Target: ORF26 from Nitrosopumilaceae spindle-shaped virus, MAGMKKIFLDENIRNAKLVRKLRKLGYKLVFTPQGVSDYDLEDWLVTRDDIVMVTKDIEFDLKFVENKSFLIDHSEPVNGCVILIDAFMSQFKK
Starting binder: DELDVADLSSEELAELFRRAAEAFEIDDDDDDDKQVEQLRRLLLQQFASFVRRNPSLFSRFNFNYFQRYITNSSFLRRFLRLQRRRFRRFFQ

In silico complex, binder last:
């Protein structure tokens, strides 16, 4: 658990069920800090090397380097999101 | 999902995939169909092992979620792509 990257869920994938399930797997979720506008959100995410951003928006995903973001298909149900996000995050575990 | 009293939880499903990935032998020369079949076999092995560890499950769980994922080749190919990324990083 120590040194594990955190997950930021973009608005288009964020929901209470997904948050709860990822926390049950041991992941820490982070949210937009107070006072950070949507305009500045990309810059904030880029400066945090300890955060992975998960989104359903391909245009937003493309703004980040490989392994900084993870793109999920619009049609993916919550169970599938959990499986795929866990699989993606496993590359950062020893 | 949070009311999965009668089905595998998302956490249990993720664990089955995690264990299958640990057993998976990645070969970039194999075509996608062969790799999907290998993953399917490993997932079935992990499912069987899970049931053996939890013998009361047969009468209490609906396994429709597991069956949907194991028959969904598109999903399995997406999962394999993520495992190939992990493997490539490890050797790069």
């Amino acid at each position: 658990m120590a040194g594990m990257k955190k997950i930021f869920l973009d608005e288009n994938i964020r929901n209470a069920k997904l948050v709860r399930k990822l926390r049950k797997l041991g992941y820490k979720l982070v949210f937009t800090p107070q006072g950070v506008s949507d305009y500045d959100l990309e810059d904030w995410l880029v400066t945090r090397d300890d955060i992975v951003m998960v989104t359903k928006d391909i245009e937003f995903d493309l703004k980040f380097v490989e392994n900084k973001s993870f793109l999920i298909d619009h049609s993916e149900p919550v169970n599938g999101c959990v499986i795929l996000i866990d699989a993606f995050m496993s590359q950062f575990k020893k | 999902d949070e009311l999965d009293v009668a089905d595998l939880s998302s956490e249990e499903l993720a664990e089955l995939f995690r264990r299958a990935a640990e057993a998976f032998e990645i070969d970039d020369d194999d075509d996608d169909d062969k790799q999907v079949e290998q993953l399917r076999r490993l997932l079935l092995q992990q499912f069987a092992s899970f049931v053996r560890r939890n013998p009361s499950l047969f009468s209490r769980f609906n396994f429709n979620y597991f069956q949907r994922y194991i028959t969904n080749s598109s999903f399995l190919r997406r999962f394999l792509r993520l495992q190939r990324r992990r493997f490539r990083r490890f050797f790069q």

Both the structures and the effects on binding described here are computed: a modelled interface score, not a laboratory measurement, lies behind every outcome.

## Mutant 1: F17V, F75E and R85L

This mutant takes the starting design as its working design and makes three swaps, and its predicted binding is greatly reduced. In the working design, the binder's Phe17, on helix 2, packs against the target's Ile83. Phe75, on helix 6, covers the target's Glu76, Gly80, Ile83 and Leu84, while Arg85, further along the same helix, forms a salt bridge with the target's Glu66 and a hydrogen bond with its Asn67. The model finds no reliable placement for the mutant, so its new contacts can't be read. A likely contributor is F75E, which puts a negative charge where an aromatic ring met a largely nonpolar surface beside the target's own Glu76. The three swaps came together, so their shares can't be separated. The working design is kept.

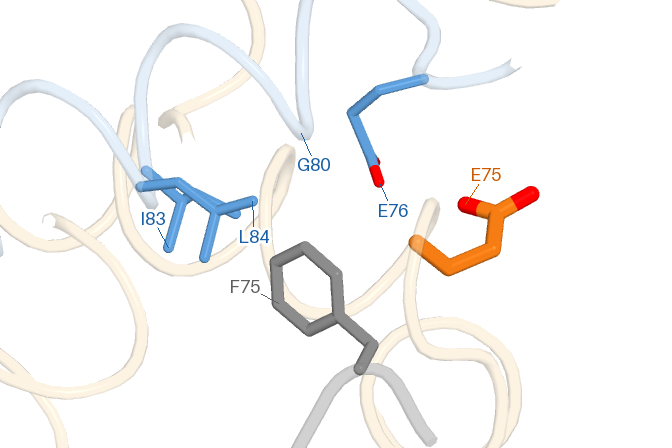
Close-up of F75E laid onto the earlier design's pose, with the old side chain in gray, the new one in orange and the target's Glu76, Gly80, Ile83 and Leu84 in blue. Throughout, dashed lines are the polar contacts of just the one model drawn; the discussion ignores those that don't recur across predictions.

## Mutant 2: D1P, F75H and F79A

With these three swaps the mutant is a far poorer predicted binder than the working design, which stays in place. Asp1, in the loop at the start of the binder, has no steady contact with the target. The other two positions are on helix 6 and face it directly: Phe75 packs on Glu76, Gly80, Ile83 and Leu84 of the target, and Phe79 on its Ile83 and Ala87. Histidine keeps an aromatic ring at 75 but is more polar, and alanine at 79 leaves only a small stub. Again there is no dependable pose to show what the new residues do. Loss of nonpolar surface at the two phenylalanines probably matters, though the effect can't be assigned to either one, or cleared of D1P.

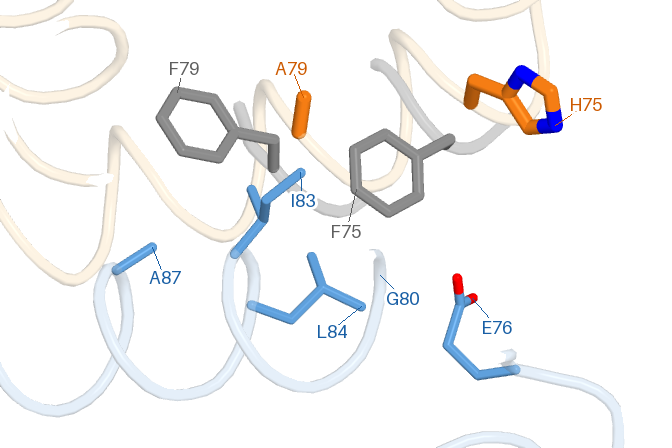
Close-up of F75H and F79A laid onto the earlier design's pose, with the target's Glu76, Gly80, Ile83, Leu84 and Ala87.

## Mutant 3: E2T, S10L and R86Y

Predicted binding is essentially unchanged by this set, and the working design is retained. Glu2, in the N-terminal loop, touches nothing on the target before or after its swap to threonine. Ser10, on helix 2, starts with hydrogen bonds to the target's Lys21 and Asn79 and packing on Lys21 and Val82. Leucine gives up the hydrogen bonds but packs on Lys21, Asn79, Val82 and Ile83. On helix 6, Arg86 rests on the target's Ser90 and Gln91, and its tyrosine replacement loses steady contact.

The whole pose shifts as well. Binder Glu11 gains a salt bridge with the target's Lys24, while binder Arg78 loses its hydrogen bond to the backbone of the target's Leu71. The level result may reflect nonpolar contact gained at position 10 offsetting polar contact lost, but with so much moving at once that is only a possibility.

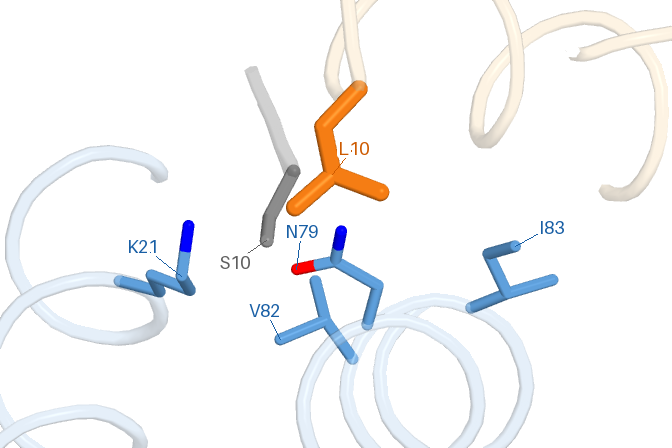
Close-up of S10L with the target's Lys21, Asn79, Val82 and Ile83.

## Mutant 4: L13G and R18K

This pair is expected to reduce affinity, plainly but not drastically, so the working design stands. Both positions are on helix 2. Leu13 packs on the target's Ile83, and Arg18 forms a salt bridge with the target's Asp86 while sitting near the like-charged Lys93. Lysine keeps the positive charge at 18; glycine at 13 has no side chain at all. The mutant has no trustworthy modelled pose, so whether Lys18 still reaches Asp86 is unknown. The missing leucine side chain is a plausible part of the loss, since it offered the target's isoleucine a nonpolar partner. The two swaps were not tested apart.

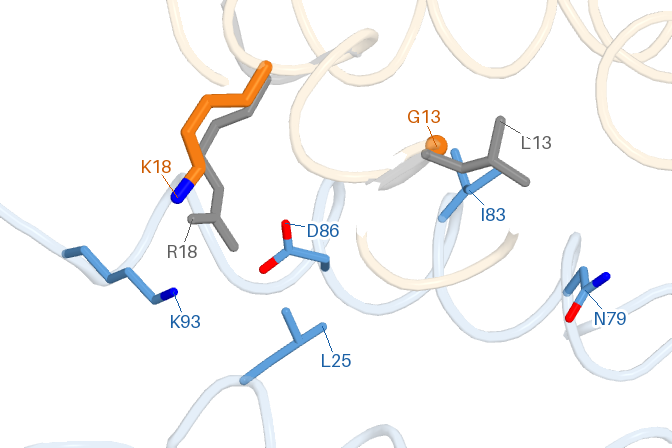
Close-up of L13G and R18K with the target's Leu25, Asn79, Ile83, Asp86 and Lys93.

## Mutant 5: L82V, R85Y and R86E

By the model, this mutant is about as likely to bind as the working design, and it does not replace it. All three swaps are on helix 6. Leu82 packs on the target's Phe70, Leu84, Ala87 and Phe88; the shorter valine loses Leu84 but holds the other three. Arg85 gives up its salt bridge with the target's Glu66 on becoming tyrosine, yet keeps a hydrogen bond to Asn67 and packs on Asn67 and Phe88. Glu86 makes only faint contact with Gln91, where Arg86 had rested on both Ser90 and Gln91.

Elsewhere, binder Arg78 trades its hydrogen bond to the backbone of the target's Leu71 for a salt bridge with Glu76. Valine is still nonpolar, which probably helps position 82 keep most of its contacts. The level score covers the set, so it doesn't show that each swap is harmless alone.

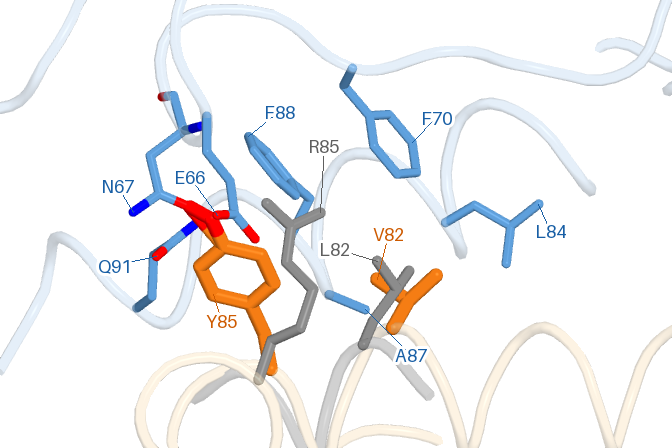
Close-up of L82V and R85Y with the target's Glu66, Asn67, Phe70, Leu84, Ala87, Phe88 and Gln91.

## Mutant 6: D1P and L82F

Computed binding goes down sharply with these two swaps, and the working design remains as it was. Asp1 is in the N-terminal loop, away from any steady target contact. Leu82, on helix 6, packs among the target's Phe70, Leu84, Ala87 and Phe88. Phenylalanine is also nonpolar, so polarity is not the issue here; it is bulkier than leucine, and may not fit the space that leucine fills. The model gives no firm pose to confirm that, and D1P may contribute too.

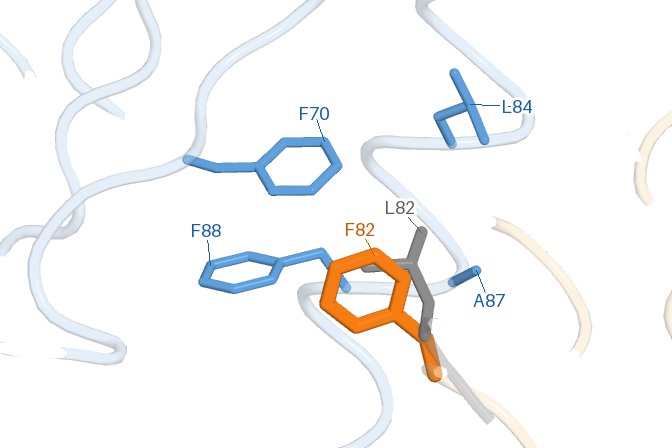
Close-up of L82F with the target's Phe70, Leu84, Ala87 and Phe88.

## Mutant 7: R18A and F79E

The model rates this mutant much less likely to bind, and the working design carries on. Arg18, on helix 2, pairs with the target's Asp86, and alanine can't form that salt bridge. Phe79, on helix 6, packs on the target's Ile83 and Ala87, two nonpolar residues that offer nothing to balance the charge of a glutamate. Either loss could weaken the interface, and the two can't be told apart. No reliable pose emerges, so the new contacts are unknown.

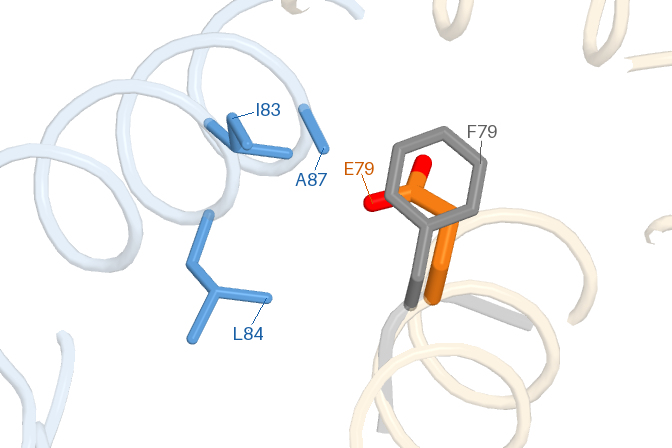
Close-up of F79E laid onto the earlier design's pose, with the target's Ile83, Leu84 and Ala87.

## Mutant 8: L80H and R84V

Predicted binding is improved, and both swaps are carried forward into a new working design. Neither residue touches the target: Leu80 and Arg84 are on helix 6 and have no steady contact with it, and the same holds for His80 and Val84.

The changes appear at neighbors on that helix. Binder Arg85 now also packs on the target's Phe88. Binder Arg89 exchanges its hydrogen bond with the side chain of Gln91 for one to that residue's backbone, and adds packing on Phe92. These extra contacts fit a better score, but how swaps away from the interface would produce them is not clear, nor is which swap matters more.

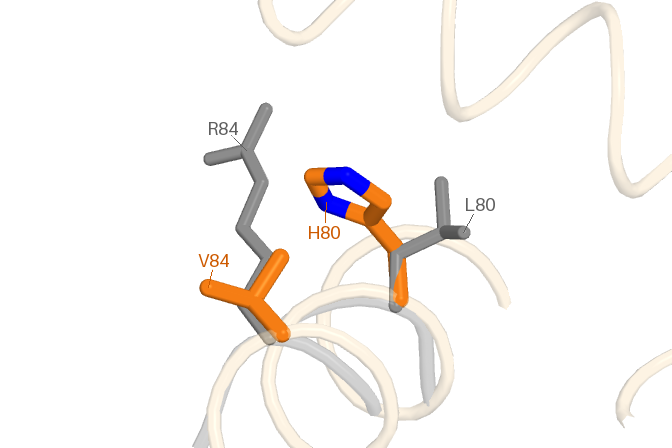
Close-up of L80H and R84V, with no target residue close enough to be drawn.

## Mutant 9: I26A and L82T

This mutant is a far poorer predicted binder than the new working design, which is left unchanged. Ile26 is in the loop after helix 2 and has no steady contact with the target. Leu82 still packs on the target's Phe70, Leu84, Ala87 and Phe88. Threonine is smaller than leucine and carries a hydroxyl group, so it probably suits that nonpolar surroundings less well. I26A could also play a part, perhaps through the binder's own fold, and the model offers no dependable pose to settle the matter.

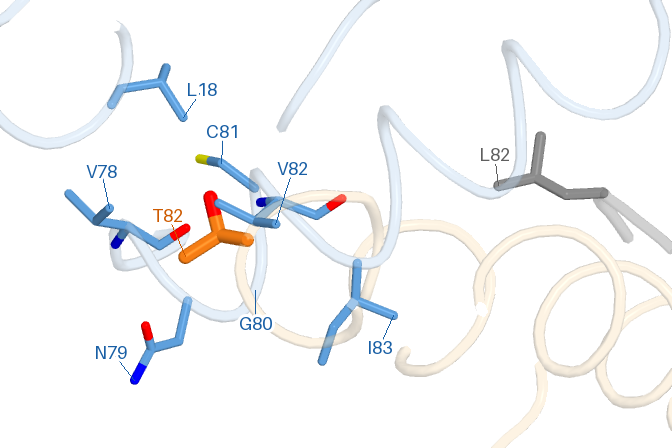
Close-up of L82T laid onto the earlier design's pose, with the target's Leu18, Val78, Asn79, Gly80, Cys81, Val82 and Ile83.

## Mutant 10: A14E, R18F and R78H

The three swaps are expected to reduce affinity by a large margin, and none is kept. On helix 2, Ala14 lies at the edge of contact with the target's Leu25, Val82, Ile83 and Asp86, and Arg18 holds its salt bridge with Asp86. On helix 6, Arg78 packs on the target's Leu84. Phenylalanine at 18 removes the positive charge that answers Asp86, while glutamate at 14 brings a negative charge close to that same aspartate. An unfavorable change in charge around Asp86 is therefore a reasonable suspect. With no reliable pose, the part played by R78H stays open.

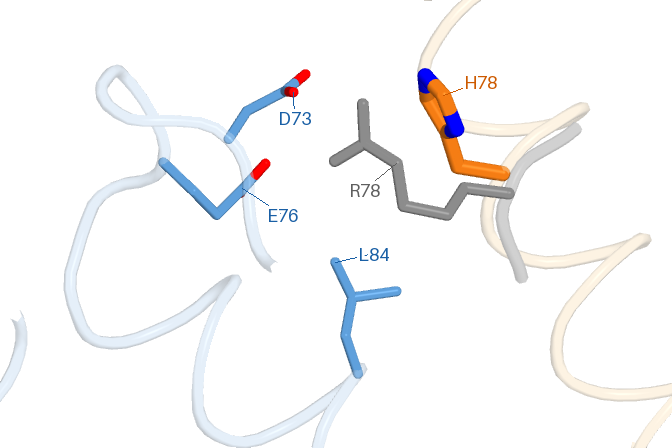
Close-up of R78H laid onto the earlier design's pose, with the target's Asp73, Glu76 and Leu84.

## Mutant 11: F24L and D27V

Computed binding falls steeply, and the working design holds its place. Phe24 and Asp27 are both in the loop that follows helix 2, and neither has a steady contact with the target. The interface contacts therefore don't explain the drop. The binder's own folding may be affected, since F24L trades an aromatic ring for a smaller side chain, but the model gives no firm pose to test that idea.

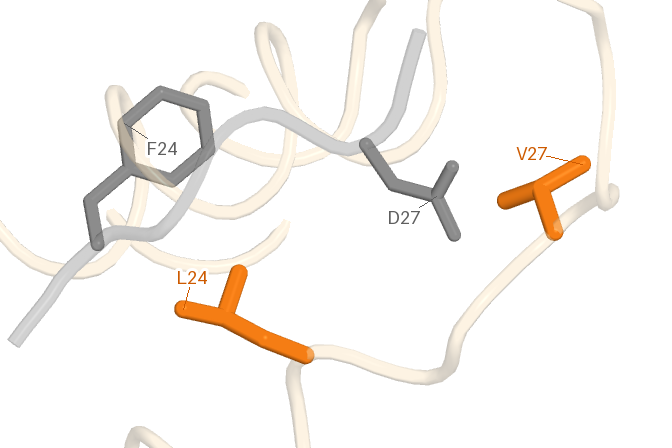
Close-up of F24L and D27V laid onto the earlier design's pose, with no target residue close enough to be drawn.

## Mutant 12: A23S, I26A and D27V

By the model this mutant is much less likely to bind, so the working design is retained. Ala23 is near the end of helix 2, and Ile26 and Asp27 are in the loop beyond it. None of them steadily contacts the target, so there is no lost contact to point to, and the mutant's own pose is too uncertain to read. I26A removes nonpolar bulk that might support the binder internally, but the trio doesn't isolate it.

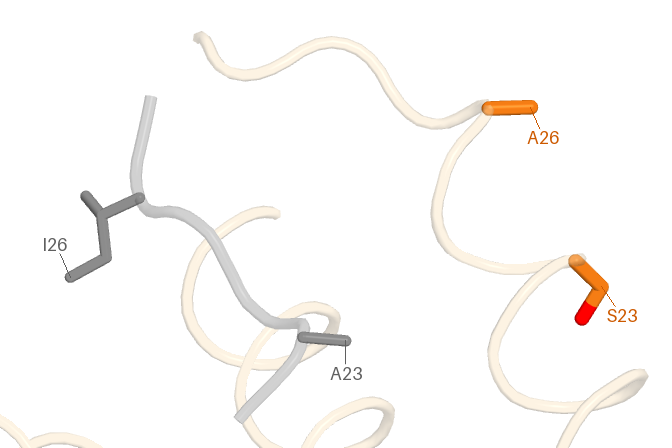
Close-up of A23S and I26A laid onto the earlier design's pose, with no target residue close enough to be drawn.

## Mutant 13: D27V, D30E and F90R

This mutant is a better predicted binder, and all three swaps join the working design. Asp27 and Asp30 are in the loop region between helices 2 and 3, and Phe90 is near the end of helix 6. None has a steady target contact before or after. D30E keeps its negative charge, D27V removes one, and F90R turns an aromatic residue into a positively charged one.

At the interface, binder Tyr65, on helix 5, gains packing on the target's Asn79, while binder Arg85 loses its packing on Phe88. One contact gained and one lost don't account for the improvement, and the credit belongs to the set as a whole.

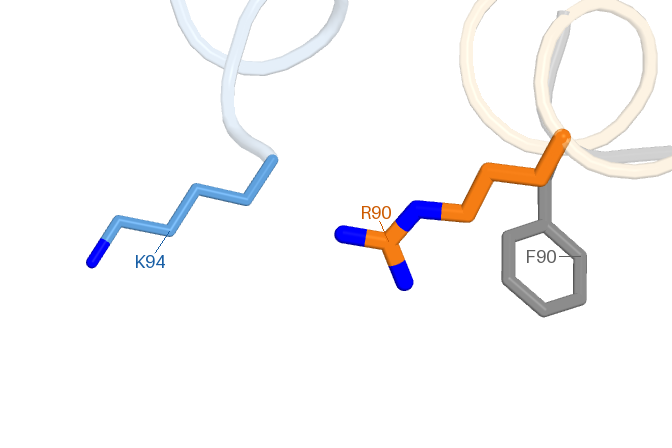
Close-up of F90R with the target's Lys94.

## Mutant 14: A23S, D32E and R86A

Predicted binding is reduced, a plain step down, and the working design stays. Ala23, on helix 2, and Asp32, on helix 3, have no steady target contact before or after their swaps. Arg86, on helix 6, packs on the target's Ser90 and Gln91; alanine keeps only Gln91. Binder Glu11 picks up packing on Leu25, but binder Tyr65 loses Asn79. The shorter side chain at 86 probably costs some contact, though the other swaps may share in the result.

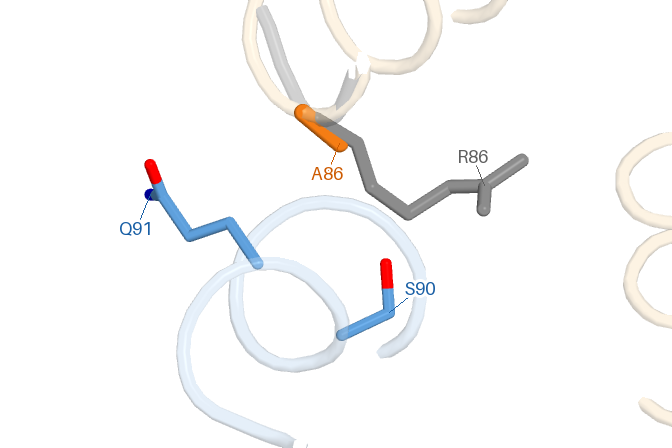
Close-up of R86A with the target's Ser90 and Gln91.

## Mutant 15: E11P, R18N and R89P

The result is a much poorer predicted binder, and the working design is unaltered. Glu11, on helix 2, packs on the target's Lys24, and proline there packs on Lys24 and Leu25. Asn18 keeps a hydrogen bond to the target's Asp86 but, being neutral, can't replace arginine's salt bridge. Arg89, on helix 6, both hydrogen-bonds to and packs on Gln91, and proline loses that contact entirely. Binder Tyr65 also lets go of Asn79, and binder Arg85 of Gln91. Proline fits poorly within helices, so the two prolines may be disruptive beyond the contacts they change.

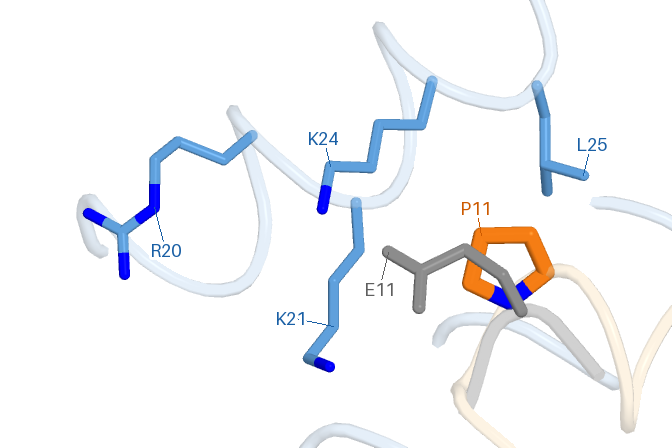
Close-up of E11P with the target's Arg20, Lys21, Lys24 and Leu25.

## Mutant 16: D4E and R86Y

Here computed binding goes down by a wide margin, and neither swap is adopted. Asp4, on helix 1, makes no steady target contact, and glutamate keeps both its charge and its lack of contact. At 86, on helix 6, tyrosine still packs on the target's Gln91 but not on Ser90. Binder Glu11 gains Leu25, and binder Arg85 loses Gln91. These are modest changes, and they don't explain so large a drop.

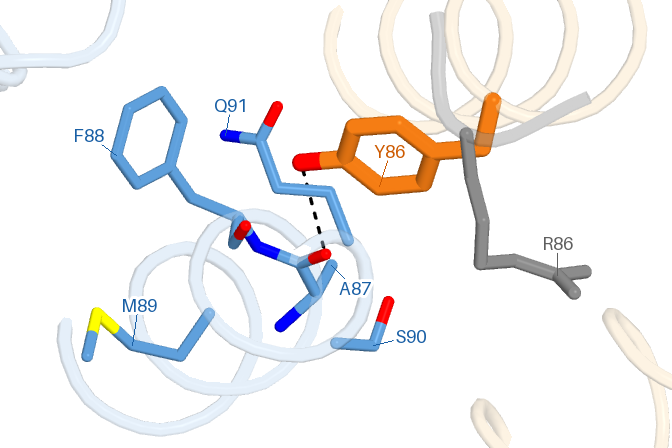
Close-up of R86Y with the target's Ala87, Phe88, Met89, Ser90 and Gln91.

## Mutant 17: I26A and L82T

This pair, tried earlier on the previous working design, is now placed on the current one, and it is again expected to reduce affinity greatly. The working design is kept. Ile26 remains a loop residue without steady target contact, and Leu82 still packs on the target's Phe70, Leu84, Ala87 and Phe88. Threonine's smaller, more polar side chain remains a likely weakness at 82. As before, the two swaps travel together and no reliable pose is available, so the repeat strengthens the case against the pair, not against either swap alone.

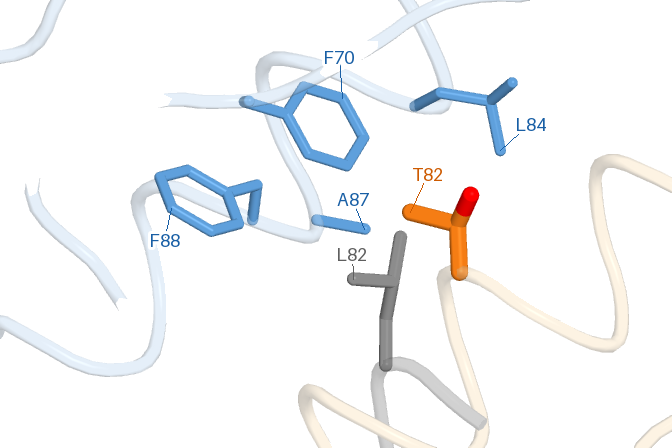
Close-up of L82T laid onto the earlier design's pose, with the target's Phe70, Leu84, Ala87 and Phe88.

## Mutant 18: F17R, Y69A and L82R

Predicted binding is far weaker with these three swaps, and the working design is not replaced. Phe17, on helix 2, packs on the target's Ile83. Tyr69, on helix 5, packs on Asn79, Gly80 and Ile83, and its side chain hydrogen-bonds to the backbone of Gly80; alanine can do neither to the same extent. Leu82 sits against the target's Phe70, Leu84, Ala87 and Phe88. Placing arginines at 17 and 82 sets positive charge against largely nonpolar surface, a probable source of trouble. There is no dependable pose, and the three effects can't be separated.

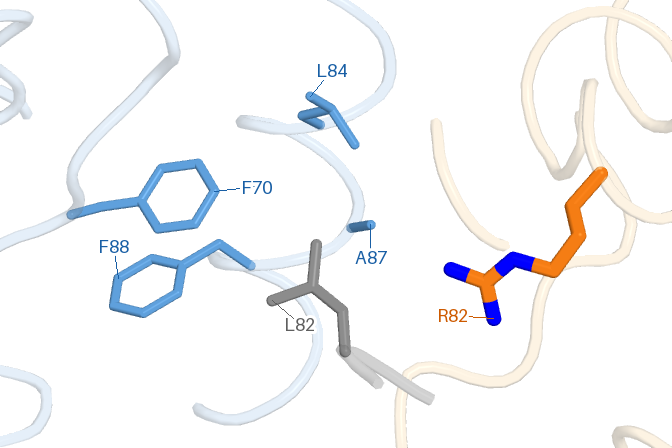
Close-up of L82R laid onto the earlier design's pose, with the target's Phe70, Leu84, Ala87 and Phe88.

## What this target wants from a binder

The best design overall is the one reached with mutant 13, carrying L80H, R84V, D27V, D30E and F90R: DELDVADLSSEELAELFRRAAEAFEIVDDEDDDKQVEQLRRLLLQQFASFVRRNPSLFSRFNFNYFQRYITNSSFLRRFHRLQVRRFRRRFQ

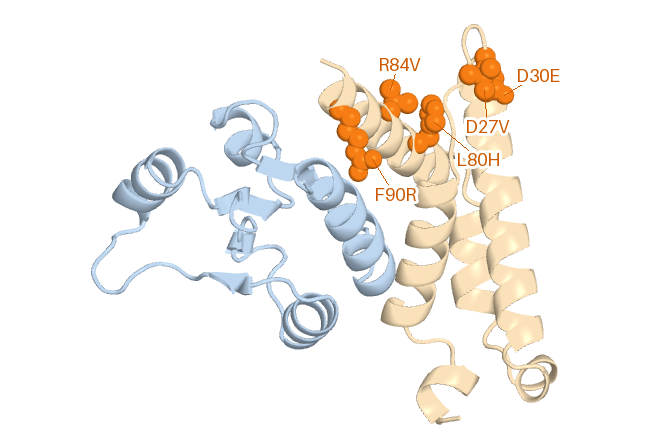
The whole final complex, with the target in pale blue, the binder in pale orange and the side chains that differ from the start shown as orange spheres.

It is a far better predicted binder than the starting design, yet none of its five changed residues steadily touches the target. The predictions favor leaving the main contact residues alone and adjusting positions around them, although the contacts don't fully show why those adjustments help.

The center of the interface is nonpolar. Binder Phe17, Phe75, Phe79 and Leu82 gather around the target's Phe70, Ile83, Leu84, Ala87 and Phe88. The predictions favor keeping the aromatic rings at 17, 75 and 79: every mutant that changed one scored far worse, always with other swaps present. Position 82 seems to want a mid-sized nonpolar side chain. Valine appeared in a set that held level, while phenylalanine, threonine and arginine appeared only in sets that fell far behind. Tyr69, which combines packing with a hydrogen bond to Gly80's backbone, also looks worth keeping, on the evidence of one combined mutant.

Around that center, charge and polarity matter. Arg18 faces the target's Asp86, and every mutant that replaced it lost ground, so a positively charged residue is the sensible choice; even lysine came in a weaker set, alongside L13G. Ser10 can apparently exchange hydrogen bonds for nonpolar packing, since S10L was part of a level result. Arg85 and Arg86 look more adaptable, but with mixed evidence: R86Y was level in one set and far worse in another, and R86A came with a plain loss. Arg89 is best kept for its contact with Gln91, and proline is best avoided in the contacting helices.

Finally, a residue without target contact is not automatically free to change. Sets containing I26A or F24L fell sharply, while D27V appeared in both failing and improved sets, so its neighbors matter. What to avoid, as the predictions have it, is charge or lost bulk in the nonpolar center, loss of the positive charge facing Asp86, and casual changes to the loop after helix 2.